# Side-chain replacements in an antibody against ribonuclease Z

The surface of bacterial ribonuclease Z covered by this antibody Fv combined a helical stretch bearing aromatic side chains, a neighboring acidic loop, and the strands and loops near the N-terminus. All structures and binding outcomes described here were computed, not measured.

Target sequence: MKIKNKDNYVILADEYDDINDFVSFLEYQIPVKFKGQNVVLNLLDYKALTLDQLIMFMKVNTKHRATKQSFVIVTNTVNPDEIPVELVVVPTLQEGEDVVEMEEIERDLGF

Starting antibody: VH: QVQLQESGPGLVKPSQTLSLTCSFSGFSGDTSLAEWGWIRQPSGKGLEWLAYIFILNYKEYNPSLKSRLTISKDTSKNQVSLKITSVTAADTAVYFCAREENNALAYWGQGTLVTVSS VL: DIQMTQSTSSLSASVGDRVTITCRASQRVINSLAWYQQKPGKAVKLLIYYADKLQSGVPSRFSGSGSGTDYTLTISSLQQEDFATYFCQQHFGYPSTFGQGTKLEIK

Structure prediction before any mutation:
Amino acid sequence: MKIKNKDNYVILADEYDDINDFVSFLEYQIPVKFKGQNVVLNLLDYKALTLDQLIMFMKVNTKHRATKQSFVIVTNTVNPDEIPVELVVVPTLQEGEDVVEMEEIERDLGF
Amino acid sequence: QVQLQESGPGLVKPSQTLSLTCSFSGFSGDTSLAEWGWIRQPSGKGLEWLAYIFILNYKEYNPSLKSRLTISKDTSKNQVSLKITSVTAADTAVYFCAREENNALAYWGQGTLVTVSS
Amino acid sequence: DIQMTQSTSSLSASVGDRVTITCRASQRVINSLAWYQQKPGKAVKLLIYYADKLQSGVPSRFSGSGSGTDYTLTISSLQQEDFATYFCQQHFGYPSTFGQGTKLEIK
């Protein structure tokens, strides 16, 4: 797993081509290693990511967002109209970083 | 209680493959959720992390050795193994296995010395 | 890679002294930091995990503190059995990395 450490968030990416292993790893690691951190999940290396594969991250997304932290997924292979509203998905890394900043502002204002 | 024991060849010739085995016992709960690591220490030097193996066989390797390293586990034998290919004198060290808990290396073996010499 | 620096390689102290050992990370490690004790001929022992959590079975005279890039291990009243080498480790990023070690010697 590649980890880019930023001031108020981390960018995570898989280094191996096994999405099932990666999902299970994140479900284990995020509550232990990234507790209290905003997460940008970079899935751009999955060039043919399907909706069913994207939804595999729902459990880790829901648990992490319940701790009042951002969980933003970066992919461009899934039709936006099909994505469940519980998942925050953007097509570029820059948009992922921008969403984290916006969500931090919203949390600071009490929304 | 929890015990880990490394087993290795002691002496290996250059260019050969170094094979290490860690036998573990005394763990409660589901060991499939456990993380295992290999660490080495050259004589009089610091500790160097080599590899982790996580649940569902997810693996992380030290980038400086990644092409030469293979970590595996056999839960039926209560074993974790490390292989290092194409060894040189720089691979001479004490090798430790460890179990990770709570994002730390909670339990360590006593280590096994491996010498790479002609 | 995240570099861990223990600026003191050797430290002399007497039984009963309060001892502090420092560890600095080249970037923030978000409390993913552990402290270990190493003695010749013995297994390495975890003392502190998650920067400030005491491992089960470790005496309460050991404590950890710090955040961001700066972390400390404190021994409140040094005992004879505490003369050893102490290492910090970050396990936030890969590769996981250790400090160079601080050898605590009897004065």

The prefixes H: and L: mark the antibody's heavy and light chains, and residues without a prefix belong to the target. Numbering runs sequentially along each chain. Each variant was built on the template, meaning the best design up to that point.

1. According to the prediction, L:I30Y in CDR-L1 with L:F92H in CDR-L3 made the antibody worse at holding the target. L:I30 had rested against Q37, while L:F92 nestled among I3, N5, V10, K33 and F34. The variant could not be placed reliably. A polar histidine may suit that largely greasy patch poorly, but neither replacement was tested alone.

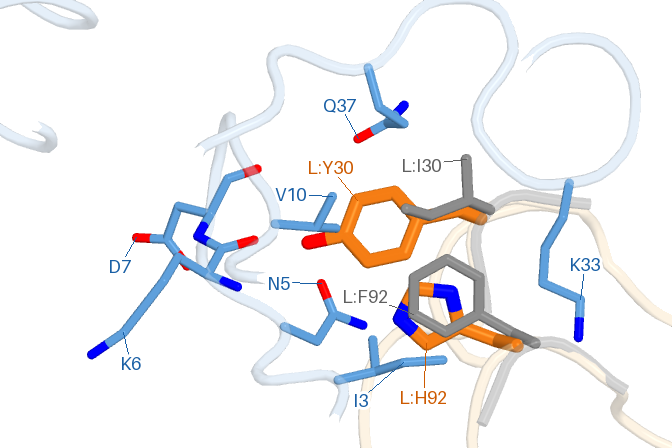
L:I30Y and L:F92H laid onto the template's pose near I3, V10, K33 and Q37, with old side chains gray, new ones orange and target residues blue. Only one of the repeated predictions is pictured each time, with dashes for its possible hydrogen bonds; the discussion ignores those that don't recur across predictions.

2. For the L:S32P variant, the interface was predicted to bind worse. This CDR-L1 serine had only grazed K33, and the proline version had no dependable binding geometry. Proline restricts the backbone and lacks an amide hydrogen, so it may have distorted the loop.

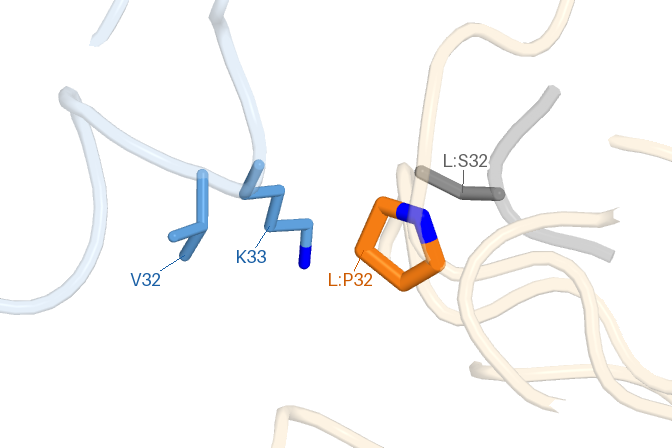
L:S32P beside target residues V32 and K33.

3. Together, H:L33V in CDR-H1 and H:N103R in CDR-H3 disfavored binding in the model. H:L33 had made no consistent contact, whereas H:N103 lay against V32. The new arrangement was uncertain, leaving open whether a bulky charge near V32 or altered packing inside the antibody was responsible.

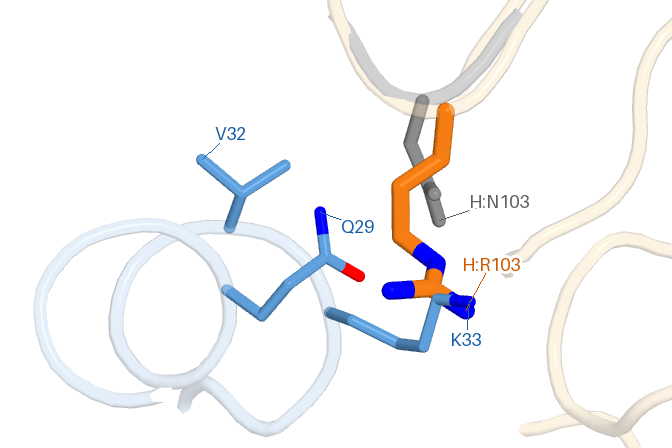
H:N103R overlaid on the template's pose near Q29, V32 and K33.

4. Computed ranking placed H:Y58R, in CDR-H2, below the template. The tyrosine had hydrogen-bonded to the M1 backbone and leaned on Y16, D21 and F25. Losing its ring plausibly cost aromatic packing, and no trustworthy structure emerged to show what arginine did instead.

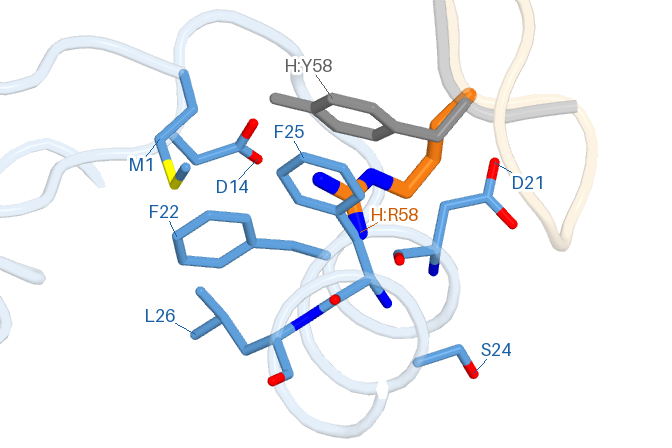
H:Y58R superimposed on the template's pose among M1, D14, D21 and F25.

5. H:L56K, also in CDR-H2, was predicted to make the antibody a tighter binder, and this variant became the template. Leucine had sat against S24, while lysine just brushed D21. So faint a contact explains little, though a positive charge may suit this acidic neighborhood better than a hydrocarbon does.

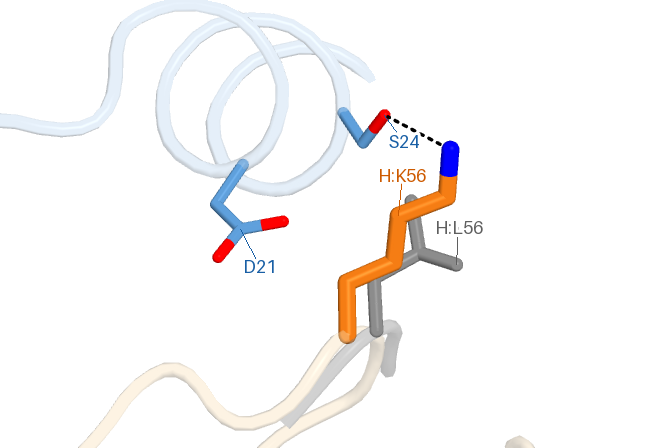
H:L56K with target residues D21 and S24.

6. The variant combining H:N103Y and L:F92L was expected to bind more weakly than the template. H:N103 had touched V32 and K33, and L:F92 had fitted against I3, N5, K33 and F34, its backbone bonding to K33. The new contacts could not be established. Leucine may fill that patch less fully than phenylalanine, but the tyrosine could equally have been the problem.

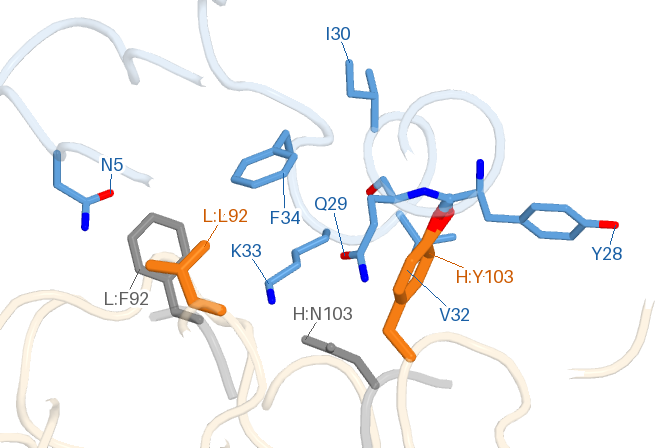
H:N103Y and L:F92L near N5, Y28, V32, K33 and F34.

7. In the prediction, H:E60K in CDR-H2 with L:H91D in CDR-L3 left the antibody far worse at holding the target. H:E60 had bonded to the M1 backbone, close to the like-charged E15, and the L:H91 backbone had bonded to K33. Lysine near E15 and aspartate near K33 look complementary on paper, yet the model found no convincing placement, and the cause remained unclear.

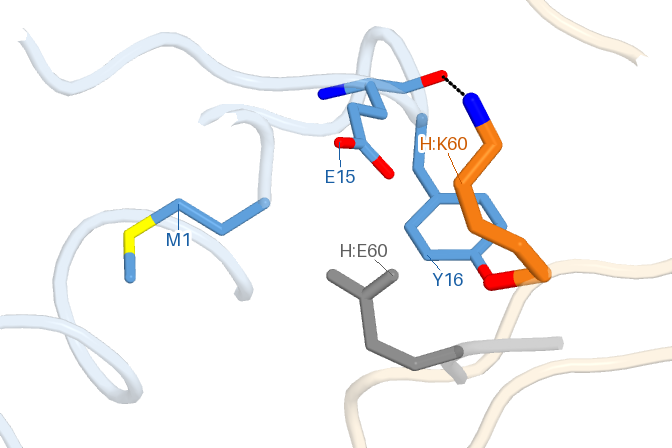
H:E60K alongside M1, E15 and Y16.

8. With H:N57L in CDR-H2, the modelled interface bound far worse. The asparagine had only skimmed Y16, and the variant's position on the target was unresolved, so contacts do not explain the large drop. Asparagine can adopt turn conformations that leucine tolerates poorly, which suggests a role in loop shape.

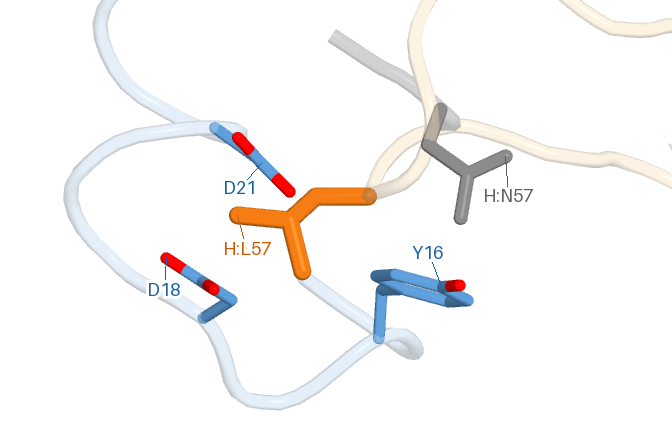
H:N57L mapped onto the template's pose near Y16, D18 and D21.

9. H:Y58R together with L:S32N strongly favored predicted binding, and both were carried forward. The tyrosine had lain against Y16, F22 and F25. Arginine kept Y16 and F25, pressed against D21, and formed salt bridges with D14 and D21. Where serine had hardly reached K33, L:N32 rested on it and bonded to its backbone, and L:Y94 gained a hydrogen bond to Q29. Since arginine alone had fared worse in variant 4, its benefit apparently depended on context, perhaps L:N32, H:K56 or both.

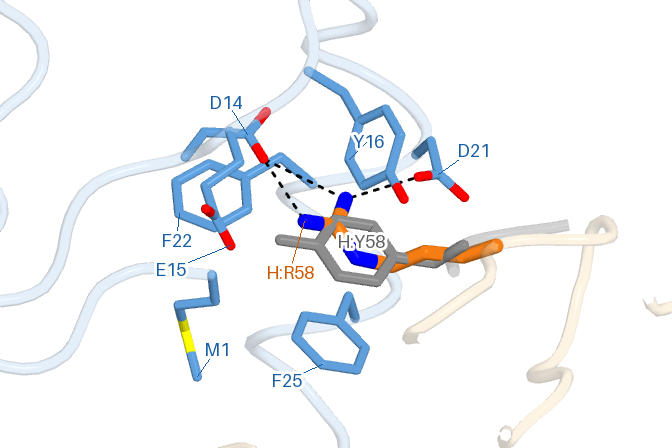
H:Y58R surrounded by D14, Y16, D21, F22 and F25.

10. The calculation ranked L:H91N above the template, which it then replaced. Both residues bonded to K33 through their backbone. Elsewhere, H:F54 gained contact with Y28, L:R28 bonded to the D7 backbone and L:Y94 to K33, while H:K56 lost its packing against S24. The smaller side chain may have let the surrounding loops settle more comfortably.

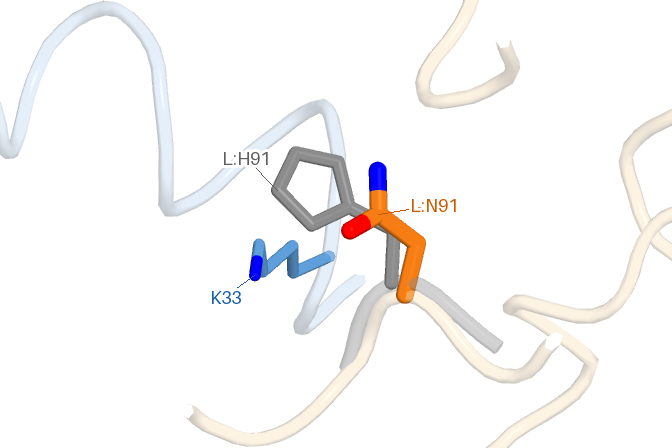
L:H91N next to target residue K33.

11. L:N91Y likely made the antibody a looser binder, according to the model. The backbone bond to K33 survived, but the H:F54 contact with Y28 disappeared, as did bonds from L:R28 and L:Y50 to the backbones of D7 and V32, respectively. New heavy-chain contacts with D21, S24 and Y28 did not compensate. With histidine and tyrosine both trailing asparagine, a ring seemed too bulky here.

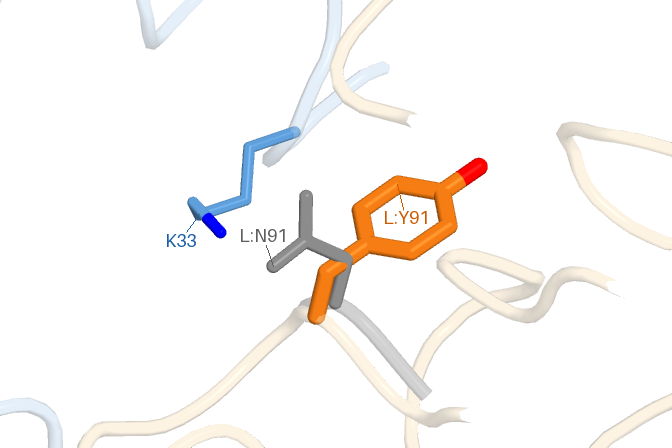
L:N91Y next to target residue K33.

12. The H:E100L variant, altered in CDR-H3, was expected to bind about on par with the template and was not kept. Glutamate had hydrogen-bonded to Y28, whereas leucine made no lasting contact, suggesting that the bond contributed little. The links from H:F54 to Y28 and from L:R28 to D7 also vanished, so those alone probably did not explain the previous two outcomes.

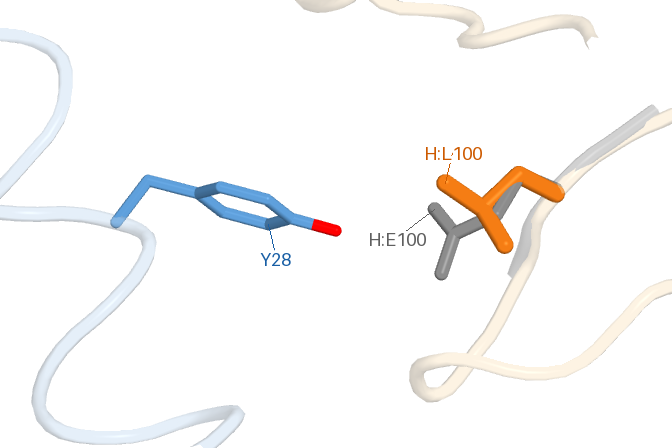
H:E100L beside target residue Y28.

13. By the prediction, L:R28L in CDR-L1 weakened the antibody's hold. Arginine had spread hydrogen bonds across N5, Q37 and the backbones of K6, D7 and Y9. Leucine, whose side chain cannot donate such bonds, merely leaned on N5. Losing that network presumably outweighed the extra packing that appeared at D21, S24 and K33.

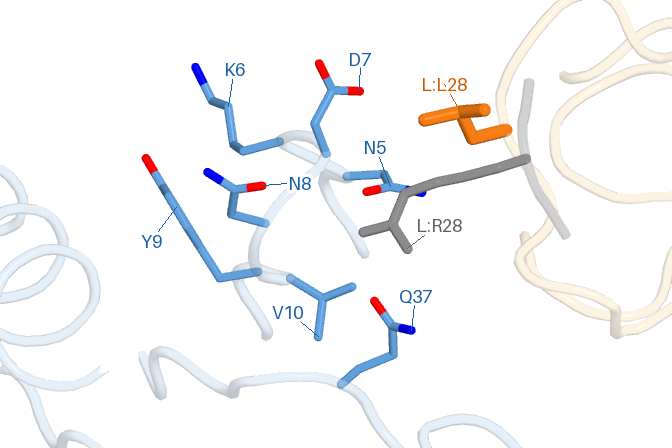
L:R28L among N5, K6, D7, Y9 and Q37.

14. For the variant pairing H:R58Y with L:N91H, the computed interface bound far worse. Tyrosine bonded to D14 and the M1 backbone and packed more broadly, but the salt bridges to D14 and D21 were gone. Histidine kept the backbone bond to K33, while hydrogen bonds from H:K56 to S24 and from L:Y94 to K33 were lost. L:N32 was still present and evidently could not sustain the earlier gains without these partners.

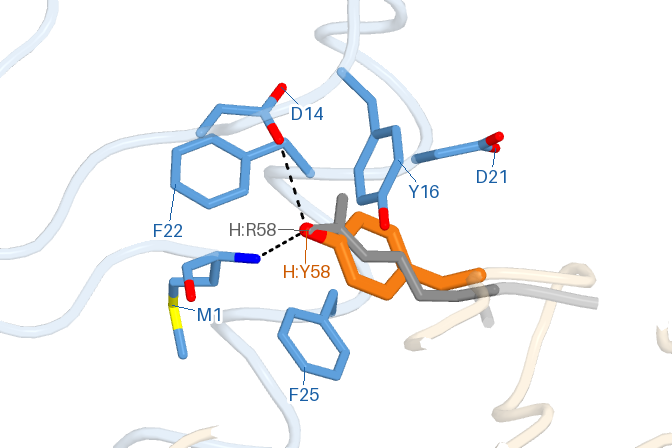
H:R58Y with M1, D14, Y16, D21, F22 and F25.

15. H:K59I in CDR-H2 with H:N103Y strongly disfavored modelled binding. Isoleucine preserved the lysine's backbone bond to Y16. Tyrosine kept the asparagine's contact with V32 but traded K33 for Y28, bonding to its backbone. Meanwhile, L:Y50 lost its bond to the V32 backbone and L:F92 lost touch with V10. The large ring may have nudged the light chain, although the two replacements were not separated.

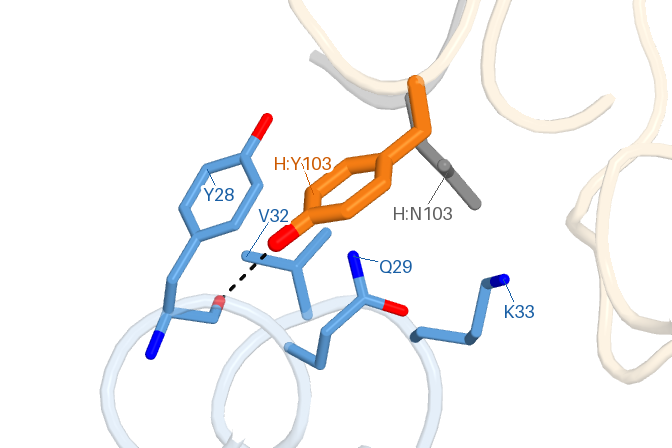
H:N103Y near Y28, Q29, V32 and K33.

16. Computed ranking put H:R58Y alone below the template. Tyrosine bonded to the M1 backbone and added packing against D21 and F22, but gave up the salt bridges, and L:Y50 lost its bond to V32. In this background, charge pairing seemed worth more than aromatic contact. The drop was milder than in variant 14, consistent with a separate contribution from L:N91.

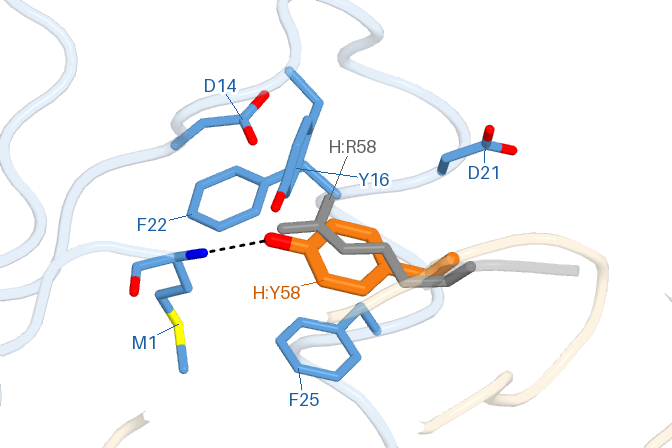
H:R58Y amid M1, D14, Y16, D21, F22 and F25.

The best design overall was variant 10, which carried H:L56K, H:Y58R, L:S32N and L:H91N. It was predicted to bind far better than the starting antibody, with a confidently modelled interface.

Final antibody: VH: QVQLQESGPGLVKPSQTLSLTCSFSGFSGDTSLAEWGWIRQPSGKGLEWLAYIFIKNRKEYNPSLKSRLTISKDTSKNQVSLKITSVTAADTAVYFCAREENNALAYWGQGTLVTVSS VL: DIQMTQSTSSLSASVGDRVTITCRASQRVINNLAWYQQKPGKAVKLLIYYADKLQSGVPSRFSGSGSGTDYTLTISSLQQEDFATYFCQQNFGYPSTFGQGTKLEIK

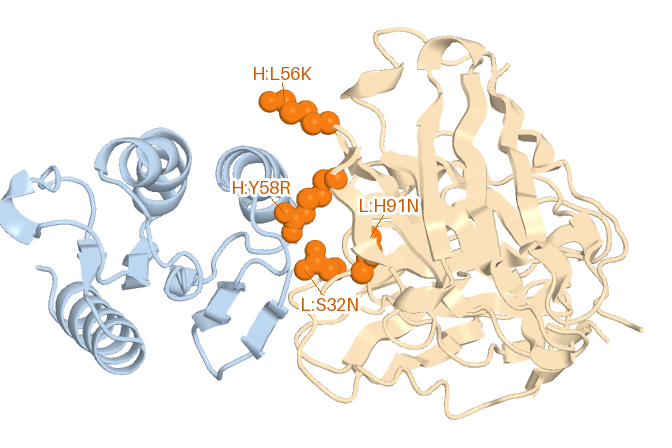
The whole final complex, with the target pale blue, the antibody pale orange and side chains that differ from the start as orange spheres.

On the heavy chain, the predictions favored positive charge facing the target's acidic patch. H:R58 paired with D14 and D21 while lying against Y16 and F25, and nearby H:K56 bonded to S24. That arginine was favored only in designs that also carried H:K56 and L:N32.

On the light chain, they favored compact amides at L:N32 and L:N91 around K33, and a long hydrogen-bond donor at L:R28 for the segment from N5 to Y9. The aromatic L:F92, set against I3, V10 and F34, also looked worth keeping, though it was never replaced alone.

The predictions argued against proline at L:32, rings at L:91, and leucine at L:28 or H:57. With less certainty, because these came in paired replacements, they also argued against large side chains at H:103 and against combining lysine at H:60 with aspartate at L:91.